# Reading a nanobody interface, swap by swap

The starting design is a nanobody set against a recombinase family protein from Streptosporangium, possibly a single domain of it.

Target sequence: MTSPSELLDTSPTRAIGYMCIAADTDPVEIAQLREGISAYAAGKGLHLLDVLIDTSGAGTSAFAELIEALREQDASVVIVPAITHLARFPGLQQALIGLLKDARALVMEIVPQVIPLQHDGGQL

Starting nanobody: QVQLQESGGGLVQAGGSLRLSCVASGRISDDYDTVWFRQAPGKERKFVAAILDGAPFYAESVKGRFTISRDNAKNTVHLQMNSLKPEDTAVYYCHSIDNDTDESYWGKGTQVTVSS

Predicted structure:
């Protein structure tokens, strides 16, 4: 006999943080961004599993790692400080959001708490 | 100065195949990402496929039918399009991002037309 509680998933939604920083970013700034992600997850009732850092400063070099981590850790939320941490260009932002949705992950954005030093190239 | 040029478009019947190429000329670094977009007349530009940090990604609508690959020796990215449908009709654009110089480039596009 299956109980009603076994049919319902009451576990906190599992999340991975993702941020893009320049390689020479001040460690204090990195710690502040990590703390921002952690505080956001706690405020939303999310189980934060890890924070992945893309050190390219300009690209999406860690995106494949993010997809793999979501799958391996059964996470369905990606927390970013701002959408520009995912990609600098709006078209690429929408593409990566779509790819994450295909991987069953929703992007959640901490705006306006953090304004990372990032170029906004906002073109197709 | 880097320039991107798409080629390989054309007219094909439904169920057919085309192979698109995006050739980068000029001084693009070895560390670049490439994204294919497409735009049907009167529609917004949509993601098709990408190579990001050497790994391929696909929009759900093309997964299993399209394959993206990169020939580093020729600075060329290919999009193999199989089992084409009329809904795939669009101008296809390549977009490359040079991760060393923080610059991006767009091709001029190549027309793909799939007749029913």
């Amino acid at each position: 006999m299956t109980s009603p509680s076994e049919l319902l998933d009451t576990s906190p939604t599992r999340a991975i943080g993702y941020m893009c920083i320049a390689a020479d970013t001040d460690p204090v700034e990195i710690a502040q961004l990590r703390e921002g992600i952690s505080a956001y997850a706690a405020g939303k009732g999310l189980h934060l599993l890890d924070v992945l850092i893309d050190t390219s400063g300009a690209g999406t070099s860690a995106f494949a790692e993010l997809i793999e981590a979501l799958r391996e850790q059964d996470a369905s939320v990606v927390i970013v400080p701002a959408i520009t941490h995912l990609a600098r260009f709006p078209g690429l932002q929408q593409a990566l959001i779509g790819l994450l949705k295909d991987a069953r992950a929703l992007v959640m954005e901490i705006v306006p708490q953090v304004i990372p030093l990032q170029h906004d190239g906002g073109q197709l | 100065q880097v320039q991107l040029q798409e080629s390989g478009g054309g007219l094909v019947q439904a169920g057919g195949s085309l192979r698109l190429s995006c050739v980068a000329s000029g001084r693009i670094s070895d560390d670049y990402d490439t994204v294919w977009f497409r735009q049907a007349p009167g529609k917004e530009r949509k993601f098709v496929a990408a190579i990001l940090d050497g790994a391929p990604f696909y929009a759900e609508s093309v997964k299993g039918r399209f394959t993206i690959s990169r020939d580093n020796a020729k600075n060329t990215v290919h999009l193999q399009m199989n089992s084409l449908k009329p809904e795939d009709t669009a101008v296809y654009y390549c977009h490359s991002i040079d991760n060393d110089t923080d610059e991006s480039y767009w091709g001029k596009g190549t027309q793909v037309t799939v007749s029913s």

Numbering runs sequentially along each chain, without an antibody scheme. The nanobody's framework and CDR2 lie against the target's helices, with Phe47, Leu52 and Phe57 covering a largely hydrophobic patch. Its Asp33 and Asp53 meet the target loop bearing Thr60 and Ser61, while CDR3 reaches the target's Arg88 and Phe89.

Every structure and effect on binding here is a computational judgment, not a measurement. Each step makes swaps in the template, the best nanobody so far, and is compared with it.

## Step 1: leucine 52 to methionine, phenylalanine 57 to isoleucine

What happens with these aliphatic replacements in CDR2?

Prediction: The variant is predicted to bind much more weakly. Both original residues touch the target's Phe63, and the binder's Phe57 also covers target Ala64 and Leu99. No reliable pose emerges afterward, so lost packing is only a plausible explanation.

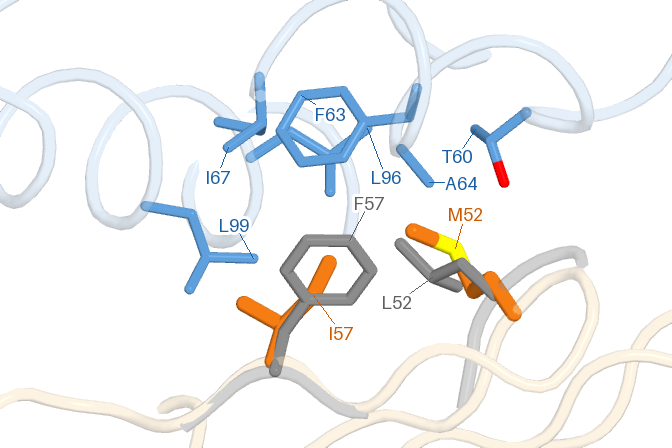
Leucine 52 to methionine and phenylalanine 57 to isoleucine, overlaid on the earlier pose near target Phe63 and Leu99, with old side chains gray, new ones orange and target residues blue. In every panel, a dashed line is a polar contact in that particular model; some don't hold up in repeat predictions, and the text doesn't count them.

## Step 2: phenylalanine 57 to alanine, tyrosine 58 to phenylalanine

How do two trimmed CDR2 side chains fare?

Prediction: The calculation strongly disfavors them, and the pose is again uncertain. The binder's Tyr58 only grazes the target to begin with, so losing its neighbor's ring against target Phe63 and Leu99 is the likelier cause.

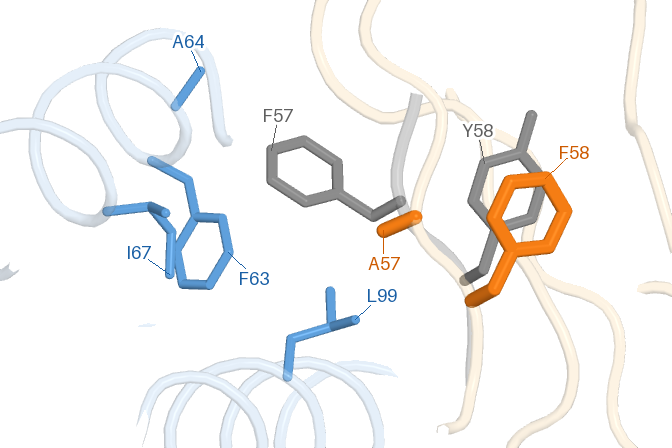
Phenylalanine 57 to alanine and tyrosine 58 to phenylalanine, near target Phe63, Ala64 and Leu99.

## Step 3: isoleucine 97 to valine, serine 104 to aspartate

What do a smaller hydrophobe and an added acid do in CDR3?

Prediction: This pair is predicted to strengthen binding greatly and becomes the template. Both positions still touch the target's Phe89, and valine adds target Leu92. The binder's Val35 and Leu52 also reach target Ala95 and Leu96, respectively. Valine may allow closer seating, and aspartate may suit the nearby target Arg88, though it forms no salt bridge.

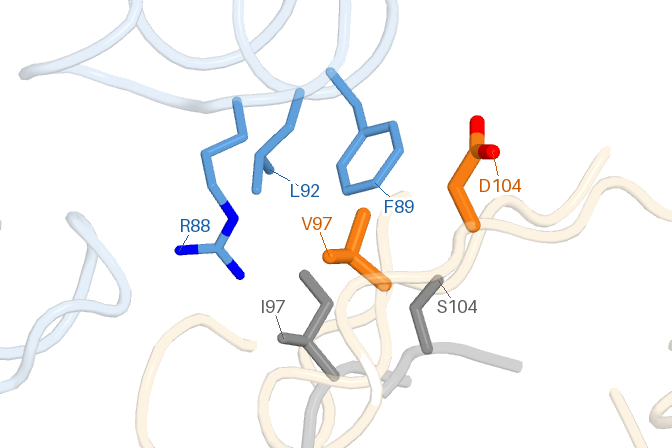
Isoleucine 97 to valine and serine 104 to aspartate, near target Arg88, Phe89 and Leu92.

## Step 4: histidine 95 to valine, aspartate 102 to asparagine

What follows from swapping these polar CDR3 residues?

Prediction: The change is computed to be highly unfavorable. The binder's Asp102 salt bridge to target Arg88 gives way to a backbone hydrogen bond, and valine loses histidine's contact with target Gly91. The newly gained helix contacts also disappear. Either swap could be responsible.

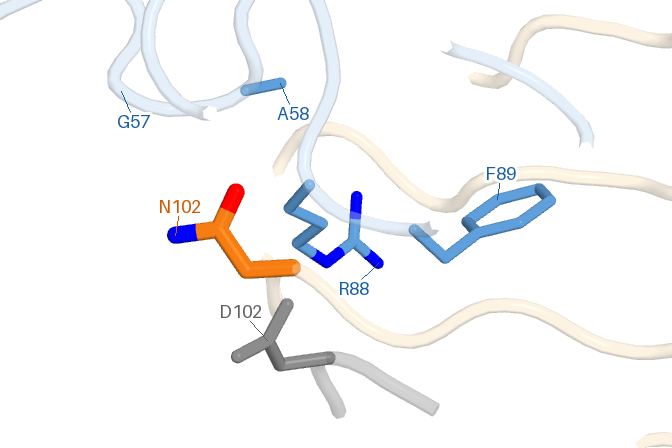
Aspartate 102 to asparagine, near target Arg88 and Phe89.

## Step 5: phenylalanine 57 to tyrosine, asparagine 99 to tyrosine

How does a tyrosine in each of CDR2 and CDR3 fare?

Prediction: The design is predicted to bind more tightly, and both swaps enter the template. The binder's Tyr57 keeps target Phe63 and Leu99 but releases Ala64. Its Tyr99 gives up asparagine's hydrogen bond to target Arg88 and spreads across target Ala58 and Gly59, whose exposed backbone may suit a flat ring.

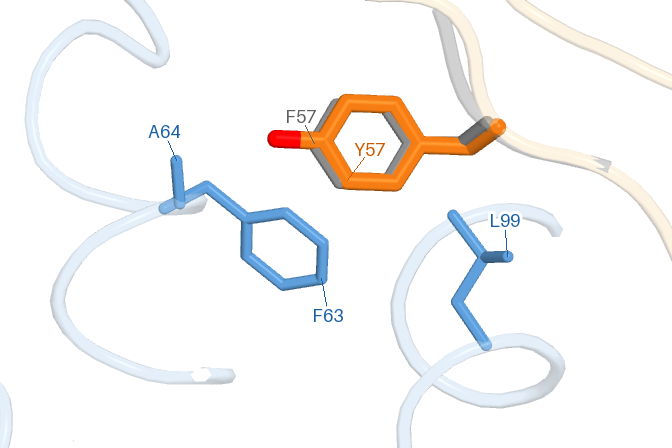
Phenylalanine 57 to tyrosine, near target Phe63, Ala64 and Leu99.

## Step 6: tyrosine 99 to lysine, threonine 101 to alanine

What does a positive charge with a nearby alanine do in CDR3?

Prediction: Computed binding is about unchanged, and the template stays. Lysine keeps the target's Ala58 and trades Gly59 for a hydrogen bond to target Thr60, which may compensate for the ring. Binder position 101 makes no lasting contact either way.

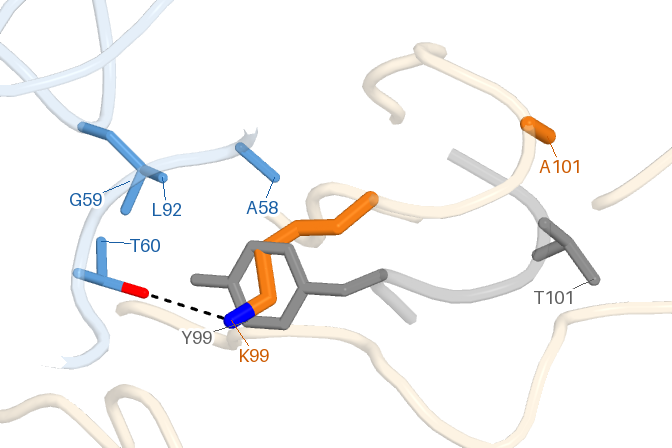
Tyrosine 99 to lysine and threonine 101 to alanine, near target Ala58, Gly59 and Thr60.

## Step 7: aspartate 33 to asparagine, aspartate 104 to glutamate

What comes of conservative swaps in CDR1 and CDR3?

Prediction: They are predicted to weaken binding. Asparagine retains the hydrogen bond to target Thr60, and glutamate still rests against target Phe89. The contacts do not explain the decline.

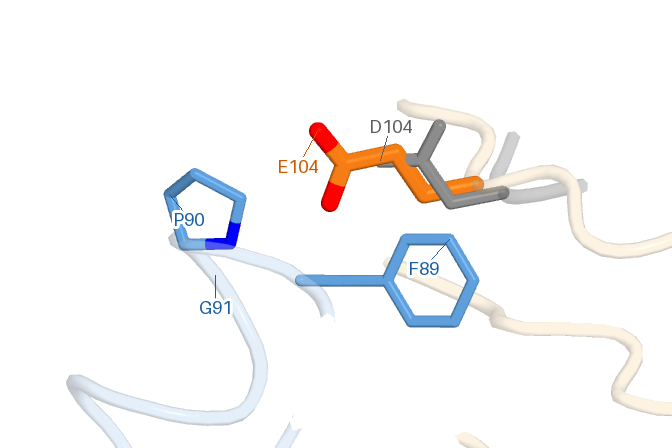
Aspartate 104 to glutamate, near target Phe89, Pro90 and Gly91.

## Step 8: aspartate 33 to alanine, aspartate 53 to valine

What if these CDR1 and CDR2 acids become nonpolar?

Prediction: The variant is predicted to bind far more weakly. Both aspartates hydrogen-bond to the target's Thr60, the second through backbone. Alanine makes no lasting contact, and valine merely brushes the loop, losing target Ser61. This hydroxyl-rich stretch probably needs polar partners.

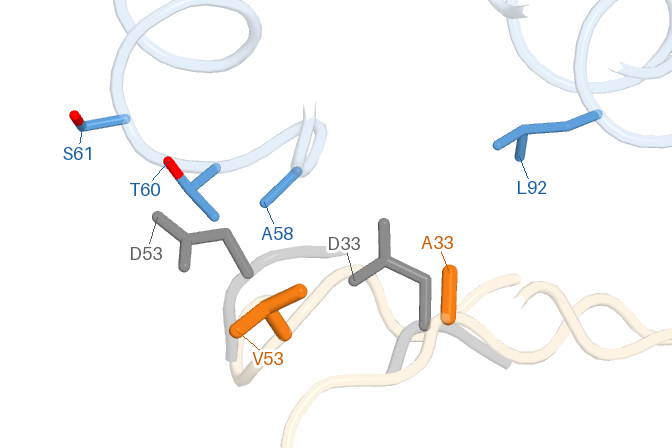
Aspartate 53 to valine and aspartate 33 to alanine, near target Thr60 and Ser61.

## Step 9: tyrosine 57 to isoleucine, aspartate 104 to serine

How does a branched CDR2 residue pair with the original CDR3 serine?

Prediction: The calculation disfavors this heavily. Isoleucine holds target Leu99 but loses Phe63, as does the binder's Leu52, and serine only skims target Phe89. The binder's Asp33 also loses its hydrogen bond, suggesting a wider shift in seating.

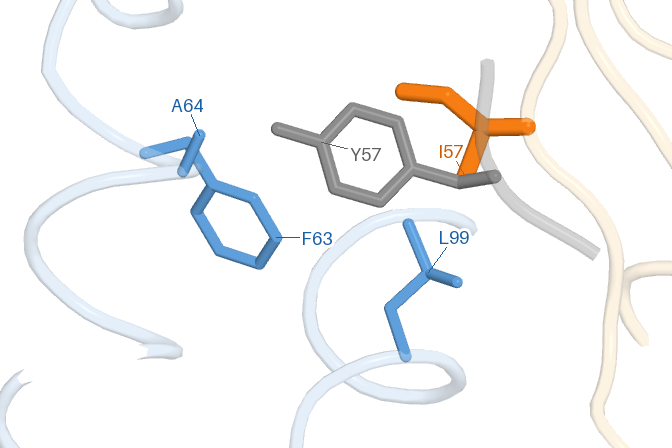
Tyrosine 57 to isoleucine, near target Phe63, Ala64 and Leu99.

## Step 10: aspartate 53 to glutamine, tyrosine 99 to glutamate

What happens when an acid leaves CDR2 and another enters CDR3?

Prediction: The pair is computed to be unfavorable. Glutamine touches target Thr60 and Ser61 without aspartate's backbone hydrogen bond. Glutamate bonds to target Thr60 but leaves Ala58 and Gly59, so a hydrogen bond there seems insufficient to offset the losses.

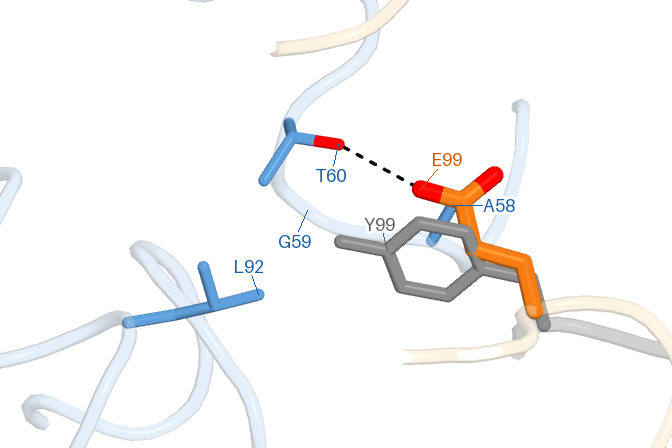
Tyrosine 99 to glutamate, near target Ala58, Gly59 and Thr60.

## Step 11: aspartate 53 to histidine, tyrosine 99 to threonine

How do other polar residues fare at those positions?

Prediction: These are predicted to weaken binding sharply. Histidine keeps target Ser61 but loses the bond to Thr60, and threonine hardly reaches target Ala58. Framework contacts with target Gly91 and Gln94 also drop away, suggesting that the loosening spreads.

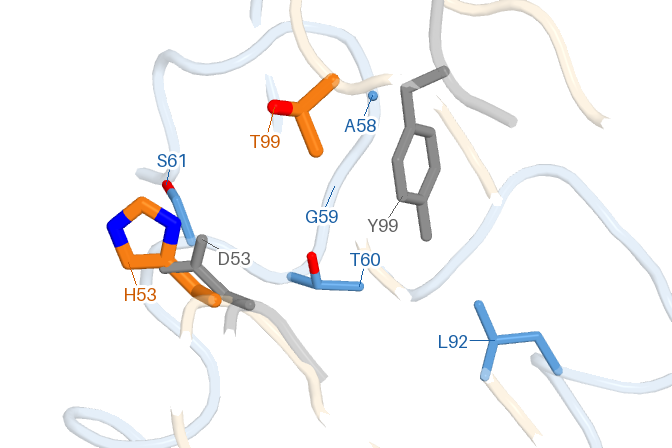
Tyrosine 99 to threonine and aspartate 53 to histidine, near target Ala58, Thr60 and Ser61.

## Step 12: leucine 52 to glutamine, tyrosine 58 to valine

What do an amide and a small hydrophobe do in CDR2?

Prediction: The design is predicted to bind much more weakly. Leucine sits against target Phe63, whereas glutamine only grazes it and target Leu96. Valine loses an already faint contact. A polar amide probably suits this greasy patch poorly.

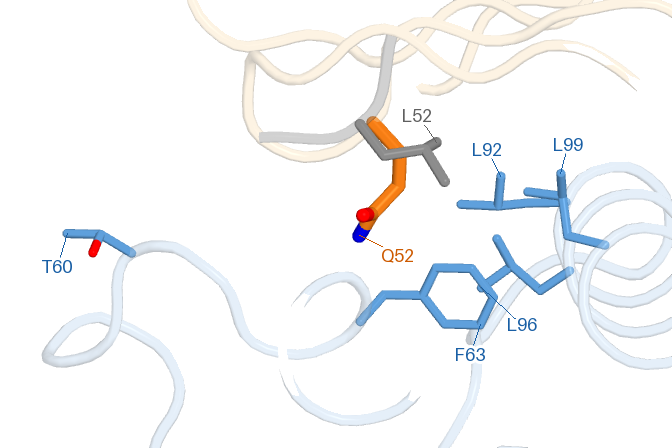
Leucine 52 to glutamine, near target Phe63, Leu96 and Leu99.

## Step 13: tyrosine 57 to arginine, glutamate 103 to glycine

What follows from arginine in CDR2 and glycine in CDR3?

Prediction: The calculation disfavors them. Arginine lies along target Ala64 and Leu99, but both it and the binder's Leu52 miss target Phe63. Its long chain may only partly replace a ring. Binder position 103 stays marginal beside target Phe89.

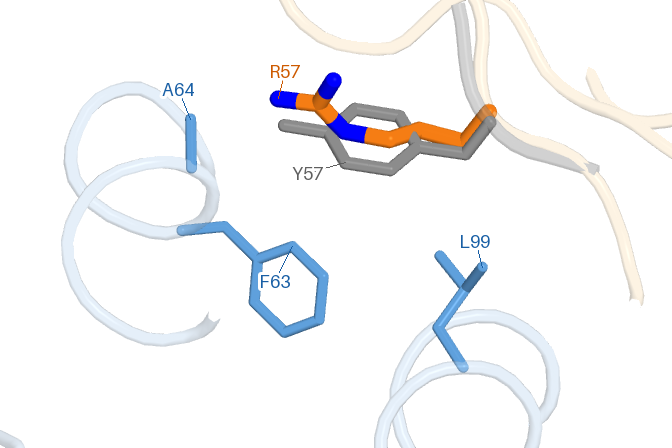
Tyrosine 57 to arginine, near target Phe63, Ala64 and Leu99.

## Step 14: leucine 52 to phenylalanine, aspartate 102 to phenylalanine

How do new rings in CDR2 and CDR3 fare?

Prediction: They are predicted to weaken binding. The binder's Phe52 reaches target Thr60, Leu92, Leu96 and Leu99 but leaves Phe63. Its Phe102 leans on target Arg88 and cannot form the salt bridge. Broader packing apparently fails to repay these losses.

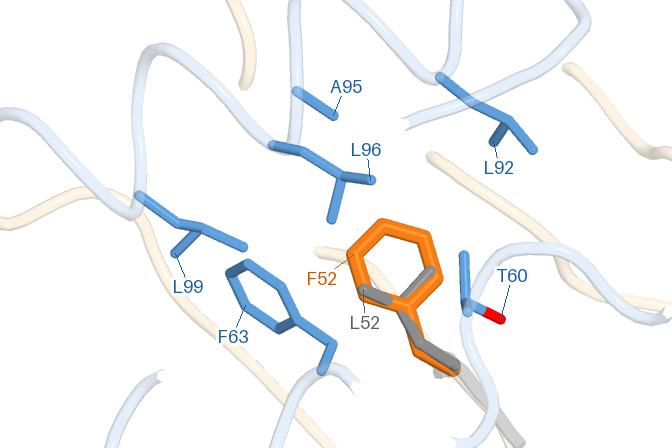
Leucine 52 to phenylalanine, near target Phe63, Leu92, Leu96 and Leu99.

## Step 15: tyrosine 99 to asparagine, aspartate 104 to serine

What if two CDR3 positions return to their starting residues?

Prediction: The reversal is computed to be very unfavorable. Asparagine keeps target Ala58 but loses Gly59, while serine still touches target Phe89. So modest a contact change hardly explains the drop, though the lost charge may contribute.

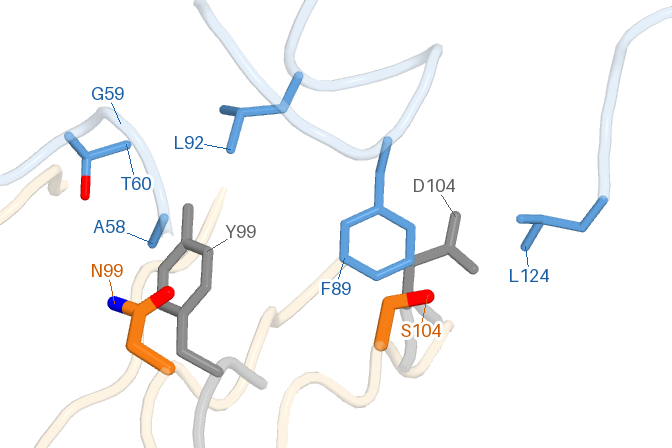
Tyrosine 99 to asparagine and aspartate 104 to serine, near target Ala58, Gly59 and Phe89.

## Step 16: tyrosine 57 to phenylalanine, aspartate 104 to serine

What if the serine returns alongside the original CDR2 ring?

Prediction: This variant is predicted to bind more weakly. Phenylalanine regains target Ala64 and serine keeps target Phe89, though the binder's Trp106 leaves target Gly91. The local contacts offer little explanation, but every pair removing the binder's Asp104 has fared worse.

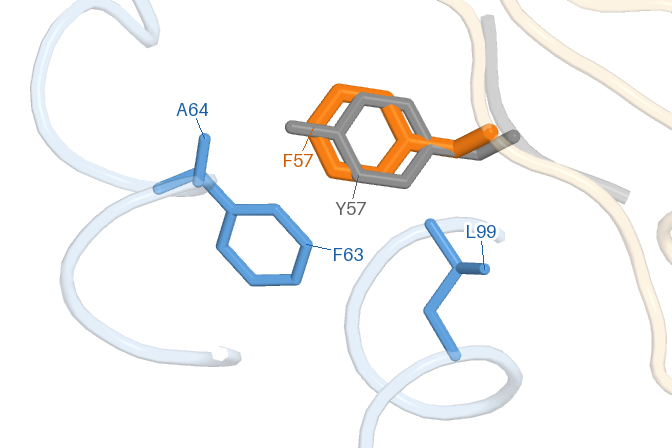
Tyrosine 57 to phenylalanine, near target Phe63, Ala64 and Leu99.

## Step 17: tyrosine 58 to arginine, tyrosine 99 to isoleucine

What comes of replacing a tyrosine in both CDR2 and CDR3?

Prediction: The swaps are disfavored by the calculation. Arginine, like tyrosine, only skirts target Leu99 and Asp102, forming no salt bridge. Isoleucine loses target Gly59 and scarcely meets Ala58, perhaps lacking the reach.

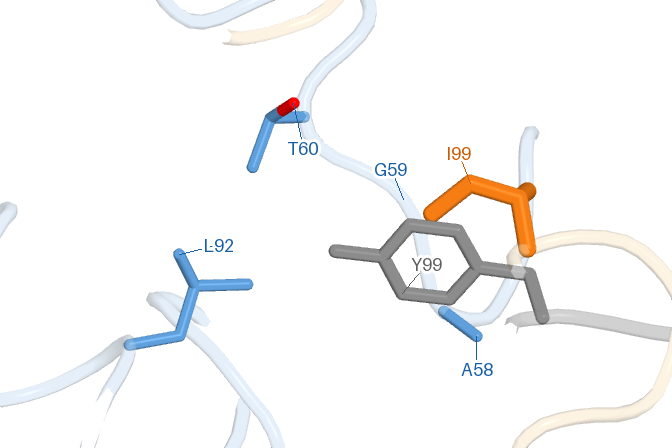
Tyrosine 99 to isoleucine, near target Ala58, Gly59 and Thr60.

## Step 18: aspartate 33 to asparagine, aspartate 53 to tryptophan

How does a CDR1 amide pair with a bulky CDR2 ring?

Prediction: The pair is predicted to weaken binding greatly. Tryptophan rests on target Ala58 and Thr60, but both hydrogen bonds to that threonine vanish. Since asparagine keeps its bond in step 7, the large ring may be displacing it.

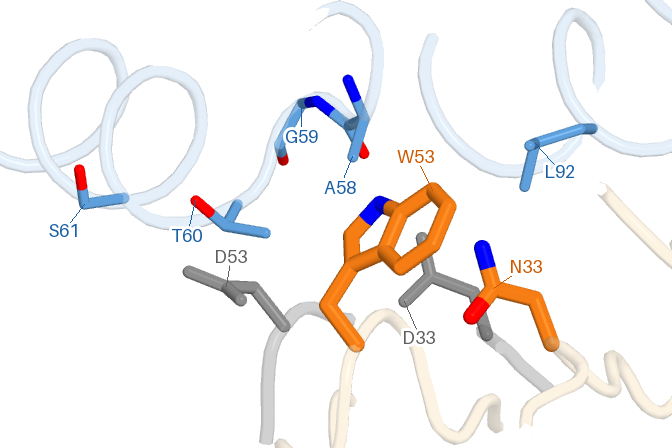
Aspartate 53 to tryptophan and aspartate 33 to asparagine, near target Ala58, Thr60 and Ser61.

## Step 19: tyrosine 57 to alanine, tyrosine 99 to leucine

What happens with aliphatic residues at these CDR2 and CDR3 sites?

Prediction: The design is predicted to bind far more weakly. Alanine retains target Leu99 but loses Phe63, as does the binder's Leu52. Leucine only brushes target Ala58 and Gly59. Both sites probably lose useful coverage.

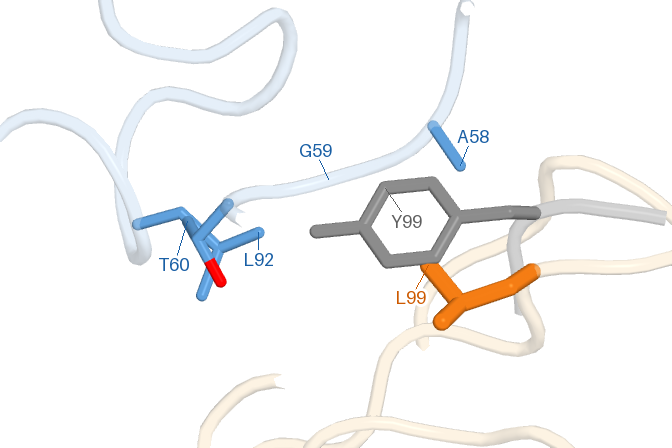
Tyrosine 99 to leucine, near target Ala58, Gly59 and Thr60.

## The final design

The best design is the template from step 5, carrying phenylalanine 57 to tyrosine, isoleucine 97 to valine, asparagine 99 to tyrosine and serine 104 to aspartate. It has a confidently modelled interface and is predicted to bind much more tightly than the start.

Final nanobody: QVQLQESGGGLVQAGGSLRLSCVASGRISDDYDTVWFRQAPGKERKFVAAILDGAPYYAESVKGRFTISRDNAKNTVHLQMNSLKPEDTAVYYCHSVDYDTDEDYWGKGTQVTVSS

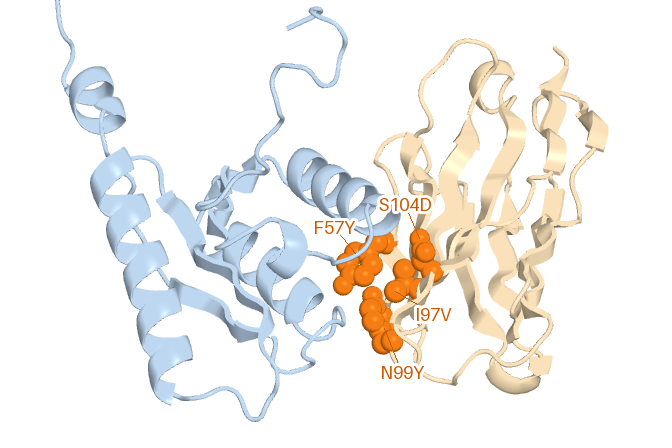
The final complex, target pale blue and binder pale orange, with side chains changed from the start as orange spheres.

## What this target wants

Because the swaps come in pairs, single-position preferences are inferences. On the target's helices, the predictions favor hydrophobic cover for Phe63 and Leu99, with an aromatic ring at binder position 57 and leucine at 52. The binder's Val35, Phe37, Phe47, His95 and Trp106 extend that cover over target Gly91, Gln94 and Ala95, while its Arg45 and Glu60 add hydrogen bonds.

At the target's Thr60 loop, the predictions favor aspartates at binder positions 33 and 53, with tyrosine at 99, where lysine also appears tolerated. Around target Arg88 and Phe89, they favor the binder's compact Val97, its Asp104 and the salt bridge from its Asp102.

They disfavor pairs that remove the ring at binder position 57, make 52 polar, put short or aliphatic side chains at 99, or replace any of those aspartates, even where new contacts appear.